# Nanobody variants against a PIN domain-containing protein

The nanobody described here covers a surface of helices and loops on a PIN domain-containing protein from the Patescibacteria group, where nonpolar side chains lie beside polar and charged ones. All structures and effects on binding come from computation, and none is measured in an experiment.

Target sequence: MRIFVDSDVVVSSFLSQLGAAHFLLSITSIQIFISSLSKKGLETVIKRLGIGSDMLTTLIKNNLEVAILSESLSEIKESFKQYVLDENDAHILAGAKAAKANFLITYNVKDFKIEKIKQDLGILALTPGNFLQYLRSIE

Starting binder sequence: QLQLVESGGGLVQAGGSMRLSCAASGSISNYISGWHRQAPGKQRELVAAIYTGLTNYDDSVKGRFTISRDNTKNTVYLQMNSLKVEDTAVYYCARFVVPGAPSKEYWGQGTQVTVSS

Modelled complex:
Amino acid sequence: MRIFVDSDVVVSSFLSQLGAAHFLLSITSIQIFISSLSKKGLETVIKRLGIGSDMLTTLIKNNLEVAILSESLSEIKESFKQYVLDENDAHILAGAKAAKANFLITYNVKDFKIEKIKQDLGILALTPGNFLQYLRSIE
Amino acid sequence: QLQLVESGGGLVQAGGSMRLSCAASGSISNYISGWHRQAPGKQRELVAAIYTGLTNYDDSVKGRFTISRDNTKNTVYLQMNSLKVEDTAVYYCARFVVPGAPSKEYWGQGTQVTVSS
């Protein structure tokens, strides 16, 4: 099972050790992805939040895989803007596709055109809590 | 474009309290909100951040400072108690988009806080 996580899930996992995001990112039986673009943005944001850079490095090394996006931002936006309300989020779908993800995990489900993503890409967008509920249902 | 305006700074004696406010021209619910400070001759450093009710504080201010927000007023607050001379700095409020590509950040112009002994 392959999942792609939005950066809001990673940030939330650092800010709360009792939440669904933190628990989800600790699961070792699933493959959890971010993109190379998400990694770059996370490095900046955690610095602004006062979160140690070693926390992100450790999380990536132990729990995440990085899907490389080699296209330019303009190419990504052109190819994926139809799936998002804000074209600055298009790279999330590019990352999910590059990772061959079955699921996109995000707290901001409303920012994505869920039915079009499912129909065109075969990717299901869920919150961390809803994804954990799904995992319990299939044991 | 998001505009940020700080208020509430000034002169206070050590041991005193002060509350800073940062009003935004638009909704702040989708942003990481933060306070940073810059003392003379030092780099700007994080004081406190808040995202979706979750908070983070610099160790030097834990237990003394509290960040909060009121989304109906698009305002973020920093309550500063038990102030020390070392807290003297220009305080900046900030907003960060939870990472897009490109990342966006917005800063206020800053407000001076001076703590005298």

Residues are numbered sequentially along each chain, without an antibody numbering scheme. The starting binder touches the target with its framework and all three binding loops, CDR1, CDR2 and CDR3. Each variant is made by editing the running best, which at first is the starting binder.

Variant 1. N to F at position 56 in CDR2, together with A to E at position 101 in CDR3, is predicted to diminish binding sharply. Before the edits, binder N56 rests against target L15 and hydrogen-bonds to the backbone of L49. Binder A101 pairs its backbone with that of target N88 and lies against H91. The variant cannot be placed reliably on the target, so its new contacts are unknown.

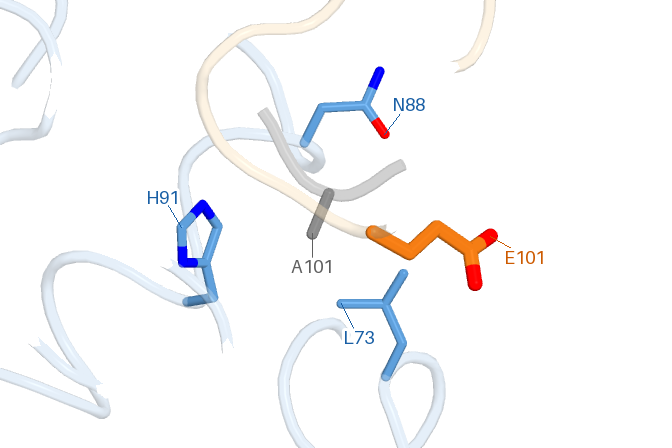
A to E at position 101, with the old side chain in gray, the new one in orange, and target L73, N88 and H91 in blue. Here and below, any dashes link polar atoms that lie close in one sampled model; a bond that most other predictions lack is treated as absent in the text.

Variant 2. With N to S at position 30 in CDR1 and N to D at position 56, predicted affinity decreases greatly. Binder N30 only grazes target K110 beforehand, and the edited complex is too uncertain to interpret. Aspartate cannot donate a side-chain hydrogen bond to the target backbone as asparagine can, which may contribute, but neither edit is tested alone.

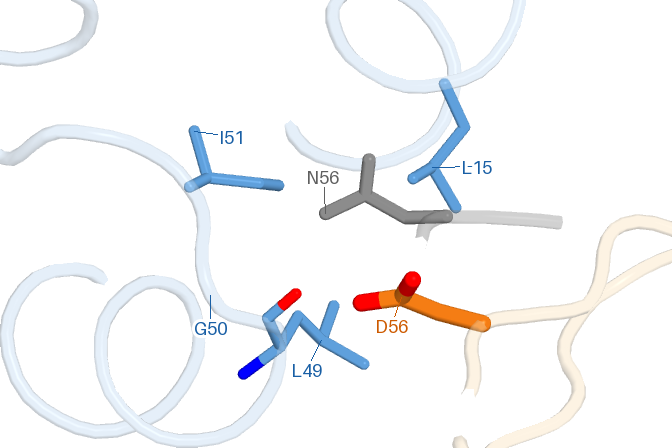
N to D at position 56, with target L15, L49, G50 and I51.

Variant 3. F to L at position 96 and V to A at position 98, both in CDR3, are predicted to diminish binding. Leucine keeps the phenylalanine's contact with target R48, but alanine gives up the valine's contacts with target S7 and D8 and merely brushes G41. The binder shifts, and its A101 loses hold of target N88 and H91. The smaller side chains may leave the loop poorly supported.

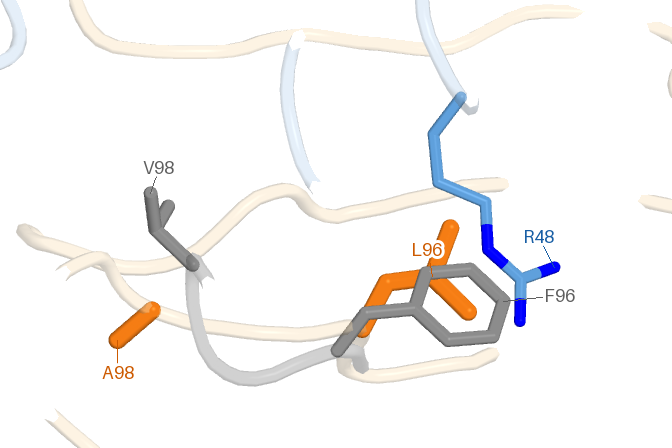
V to A at position 98 and F to L at position 96, with target R48 and the old binder overlaid on the new pose.

Variant 4. Predicted affinity decreases with N to F at position 56 alone. The ring still meets target L15 but cannot hydrogen-bond to the L49 backbone, suggesting that nonpolar contact is not enough here. The loss is milder than in variant 1, which implies that glutamate at binder position 101 adds a cost there.

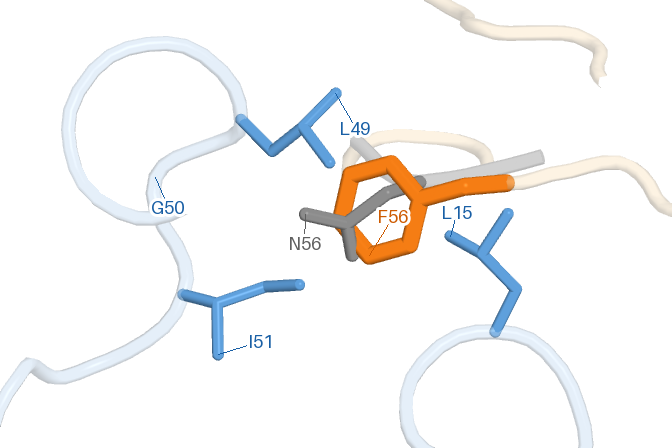
N to F at position 56, beside target L15, L49, G50 and I51.

Variant 5. P to I at position 102 in CDR3 leaves predicted affinity about the same. Proline skims target K77 and N88, whereas isoleucine settles against target L73. Meanwhile, binder P99 loses contact with target S7, G41 and L42, so gain and loss may cancel. The starting binder remains the running best.

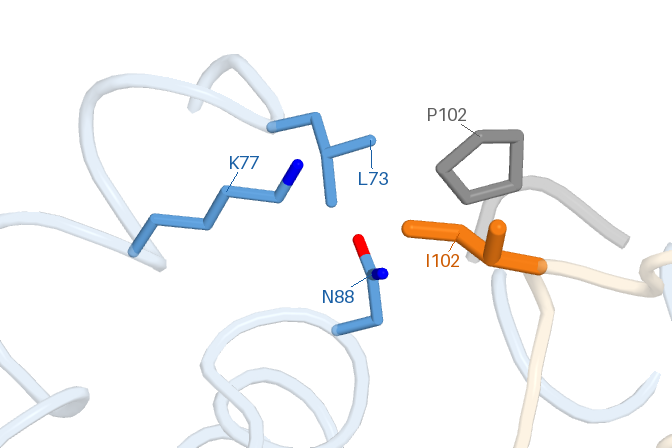
P to I at position 102, with target L73, K77 and N88.

Variant 6. L to N at position 54 and N to R at position 56, both in CDR2, are predicted to boost binding. Binder N54 lies against target L15 and S16, as the leucine does. Binder R56 keeps the contacts with target L15 and the L49 backbone, and adds contact with I51 and a hydrogen bond to the G50 backbone. Arginine's long stem and hydrogen-donating tip plausibly suit this mix of nonpolar side chains and exposed backbone. Elsewhere, binder N30 gains a hydrogen bond to target K110. Both edits enter the running best.

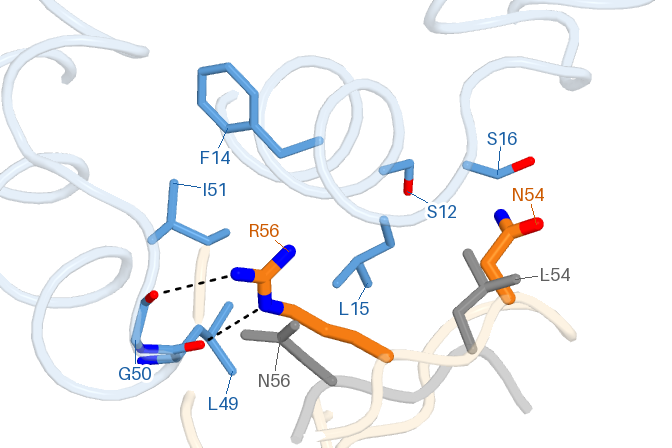
N to R at position 56 and L to N at position 54, with target residues including L15, S16, L49, G50 and I51.

Variant 7. Combining Y to H at position 51 in CDR2 with E to Y at position 105 in CDR3 decreases predicted affinity. Binder Y51 hydrogen-bonds to target D8 and N108, while the shorter histidine hardly reaches the surface. Binder Y105 still lies against target R48 but lacks the charge for the glutamate's salt bridge. Either loss could explain the result.

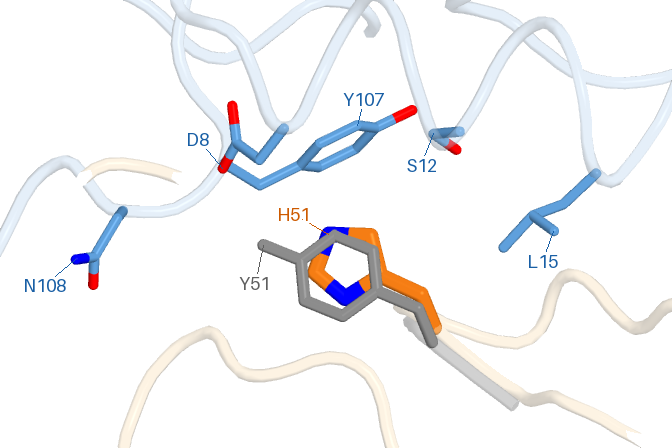
Y to H at position 51, with target D8, S12, L15, Y107 and N108.

Variant 8. With P to T at position 99 and G to L at position 100, both in CDR3, predicted affinity increases. Threonine retains the backbone hydrogen bond to target H91 and adds contact with D6 and D8. Leucine fits against target N88 and D89, which glycine scarcely reaches, and neighboring binder V98 gains contact with target L42 and V45. The loop seems to fill the site better, although the credit cannot be divided. Both edits are carried forward.

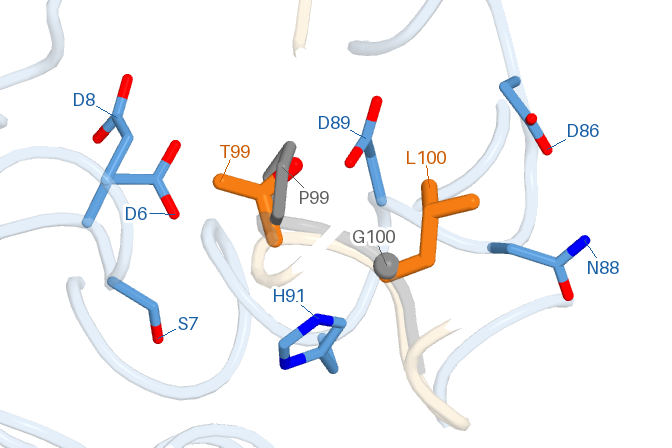
P to T at position 99 and G to L at position 100, with target residues including D6, D8, N88, D89 and H91.

Variant 9. L to Y at position 100 is predicted to boost binding. Tyrosine preserves the contacts with target N88 and D89 and extends to D86, which it both touches and hydrogen-bonds. A ring tipped with a hydroxyl probably suits this polar, acidic patch better than a purely nonpolar side chain. Binder N30 also gains a hydrogen bond to target D8. This variant becomes the running best.

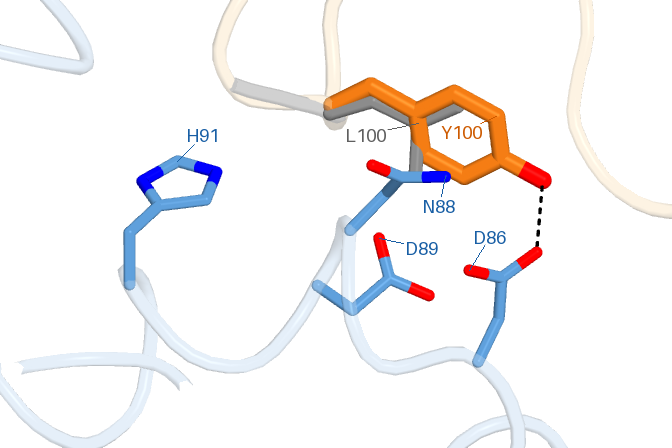
L to Y at position 100, with target D86, N88, D89 and H91.

Variant 10. P to L at position 102 brings a large decrease in predicted affinity. Proline only brushes target L73, and leucine finds no consistent contact, so the local change explains little. Farther away, binder S29 loses its hydrogen bond to target D111, and binder N30 trades its bond to target D8 for one to D111. Proline may help shape CDR3 in a way that affects how the whole binder sits.

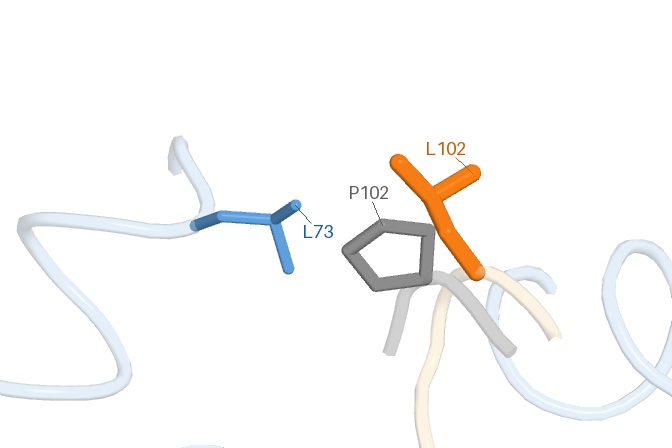
P to L at position 102, with target L73.

Variant 11. R to N at position 56 and Y to G at position 100, which restore the starting residues, are predicted to diminish binding greatly. Asparagine keeps only the hydrogen bond to the backbone of target L49, giving up L15, G50 and I51. Glycine loses target D86 and comes only lightly against N88, D89 and H91. The binder thus sheds contacts on separate patches, which probably accounts for the size of the drop.

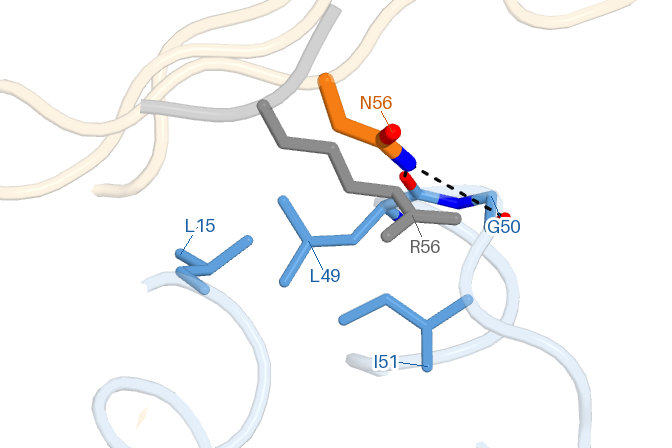
R to N at position 56, with target L15, L49, G50 and I51.

Variant 12. After N to D at position 30 and T to G at position 99, predicted affinity decreases steeply. Binder D30 exchanges hydrogen bonds to target D8 and N108 for a salt bridge with K110, but also brings its negative charge close to target D111. Binder G99 keeps the backbone bond to target H91 while losing contact with D6 and D8. Charge repulsion and lost packing are both plausible causes.

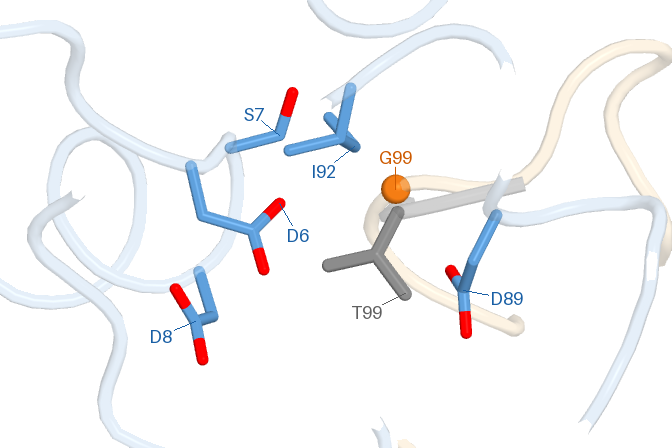
T to G at position 99, with target D6, S7, D8, D89 and I92.

Variant 13. On its own, R to N at position 56 is predicted to diminish binding. Asparagine again holds the backbone of target L49 without the arginine's contacts to L15, G50 and I51. Because binder N54 stays in place, this supports a benefit from arginine itself. The larger drop in variant 11 points to a further contribution from binder Y100.

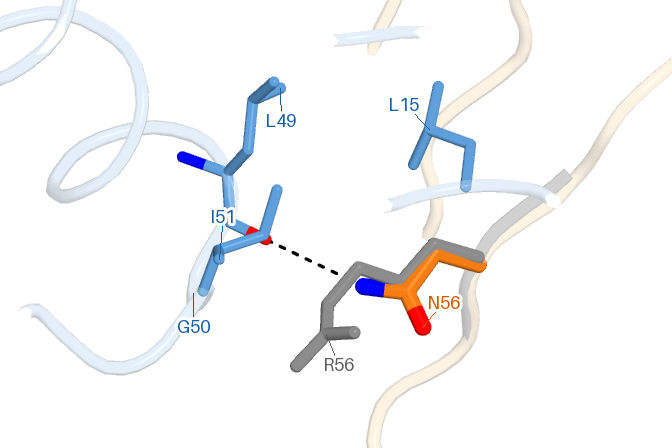
R to N at position 56, beside target L15, L49, G50 and I51.

Variant 14. V to Y at position 98 is predicted to diminish binding severely. Valine nestles among target S7, V11, L42 and V45. Tyrosine keeps most of these neighbors but swaps L42 for D8, and binder N30 loses its hydrogen bond to target D8. The ring may be too bulky for this mostly nonpolar spot.

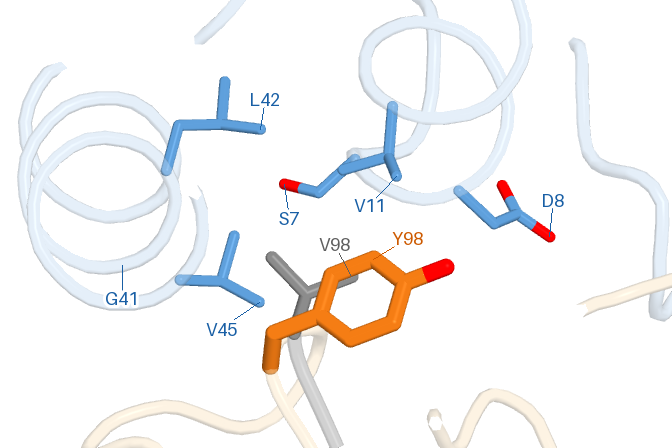
V to Y at position 98, with target S7, D8, V11, G41, L42 and V45.

Variant 15. P to I at position 102, now made on the current running best, decreases predicted affinity. Isoleucine again makes fuller contact with target L73, but binder N30 loses its bond to target D8, and binder I32 loses contact with target V11. The same edit is neutral in variant 5, so the value of proline appears to depend on the rest of the binder.

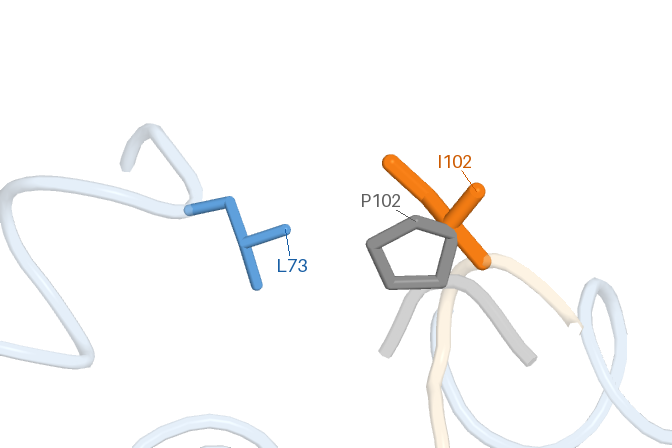
P to I at position 102, with target L73.

Variant 16. V to D at position 98 and S to T at position 103, both in CDR3, are together predicted to diminish binding. Aspartate hydrogen-bonds to the backbone of target D8 and still touches V11 and V45, but loses S7 and L42. Threonine sits more fully against target G41 and V45 than serine does. The cost of placing a charge among nonpolar side chains may outweigh these gains, though the edits are not separated.

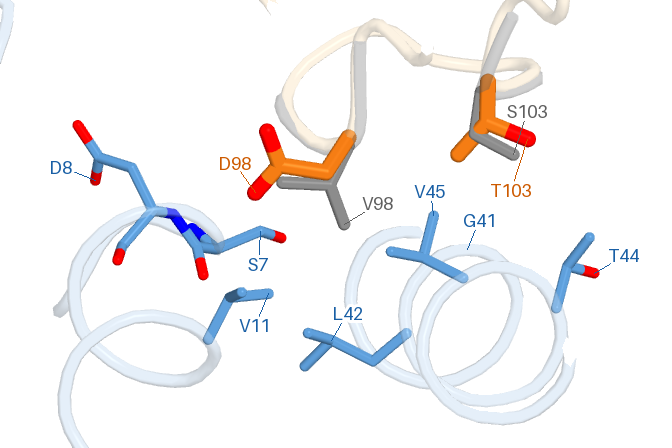
V to D at position 98 and S to T at position 103, with target residues including D8, V11, G41, L42 and V45.

Variant 17. With S to R at position 29 in CDR1 and E to P at position 105, predicted affinity decreases sharply. Serine's hydrogen bond to target D111 disappears, and arginine forms no lasting contact despite its complementary charge. Proline touches target R48 but cannot replace the salt bridge, and binder framework residue H36 loses its bond to the R48 backbone. Either edit may be responsible.

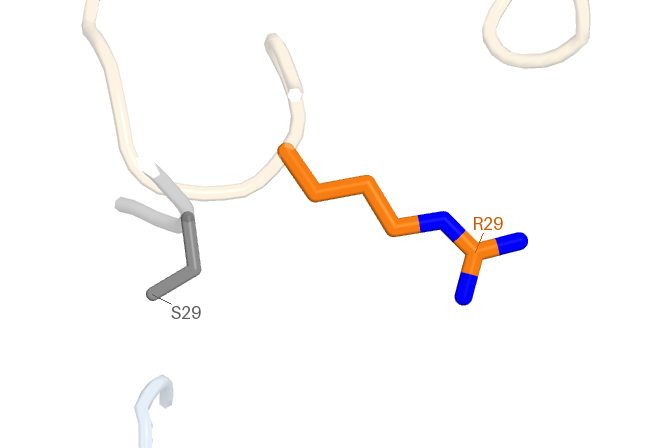
S to R at position 29, with the old binder overlaid on the new pose and no target residue near enough to draw.

The overall best design is variant 9, whose predicted affinity is far higher than that of the starting binder and whose interface is modelled with confidence. Relative to the start, it carries L to N at position 54, N to R at position 56, P to T at position 99 and G to Y at position 100.

Final binder sequence: QLQLVESGGGLVQAGGSMRLSCAASGSISNYISGWHRQAPGKQRELVAAIYTGNTRYDDSVKGRFTISRDNTKNTVYLQMNSLKVEDTAVYYCARFVVTYAPSKEYWGQGTQVTVSS

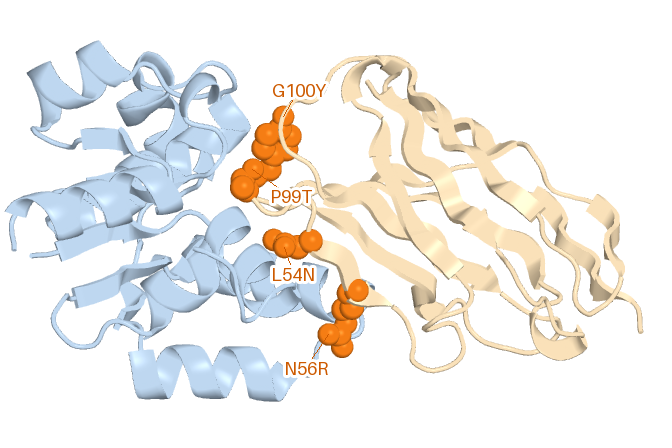
The whole final complex, with the target in pale blue, the binder in pale orange and the side chains that differ from the start as orange spheres.

Against this target, the predictions most clearly favor side chains that combine reach with hydrogen bonding at binder positions 56 and 100. Arginine at 56 spans target L15 and I51 and bonds to the backbone of L49 and G50. Tyrosine at 100 covers target N88 and D89 and bonds to D86. At binder position 98 they favor a compact nonpolar residue, valine, against target V11, L42 and V45. Binder N54 and T99 fit the favored interface, but neither is tested alone.

The predictions also favor keeping the binder's polar S29, N30 and Y51 facing target D111, N108 and D8, a small A101 beside target H91, and an aromatic F96 and acidic E105 against target R48. The evidence for these comes from paired edits. The bond from binder N30 to target D8 is absent in every variant made from the final design, so it may be a sign of a well-seated binder.

The modelled results argue against bulk at position 98, a return to glycine at 100, and replacing proline at 102 with leucine or isoleucine in the final loop. Less certainly, they disfavor new negative charges at positions 30, 56, 98 and 101. A new local contact can come with losses in another loop, so each edit is best judged across the whole predicted interface.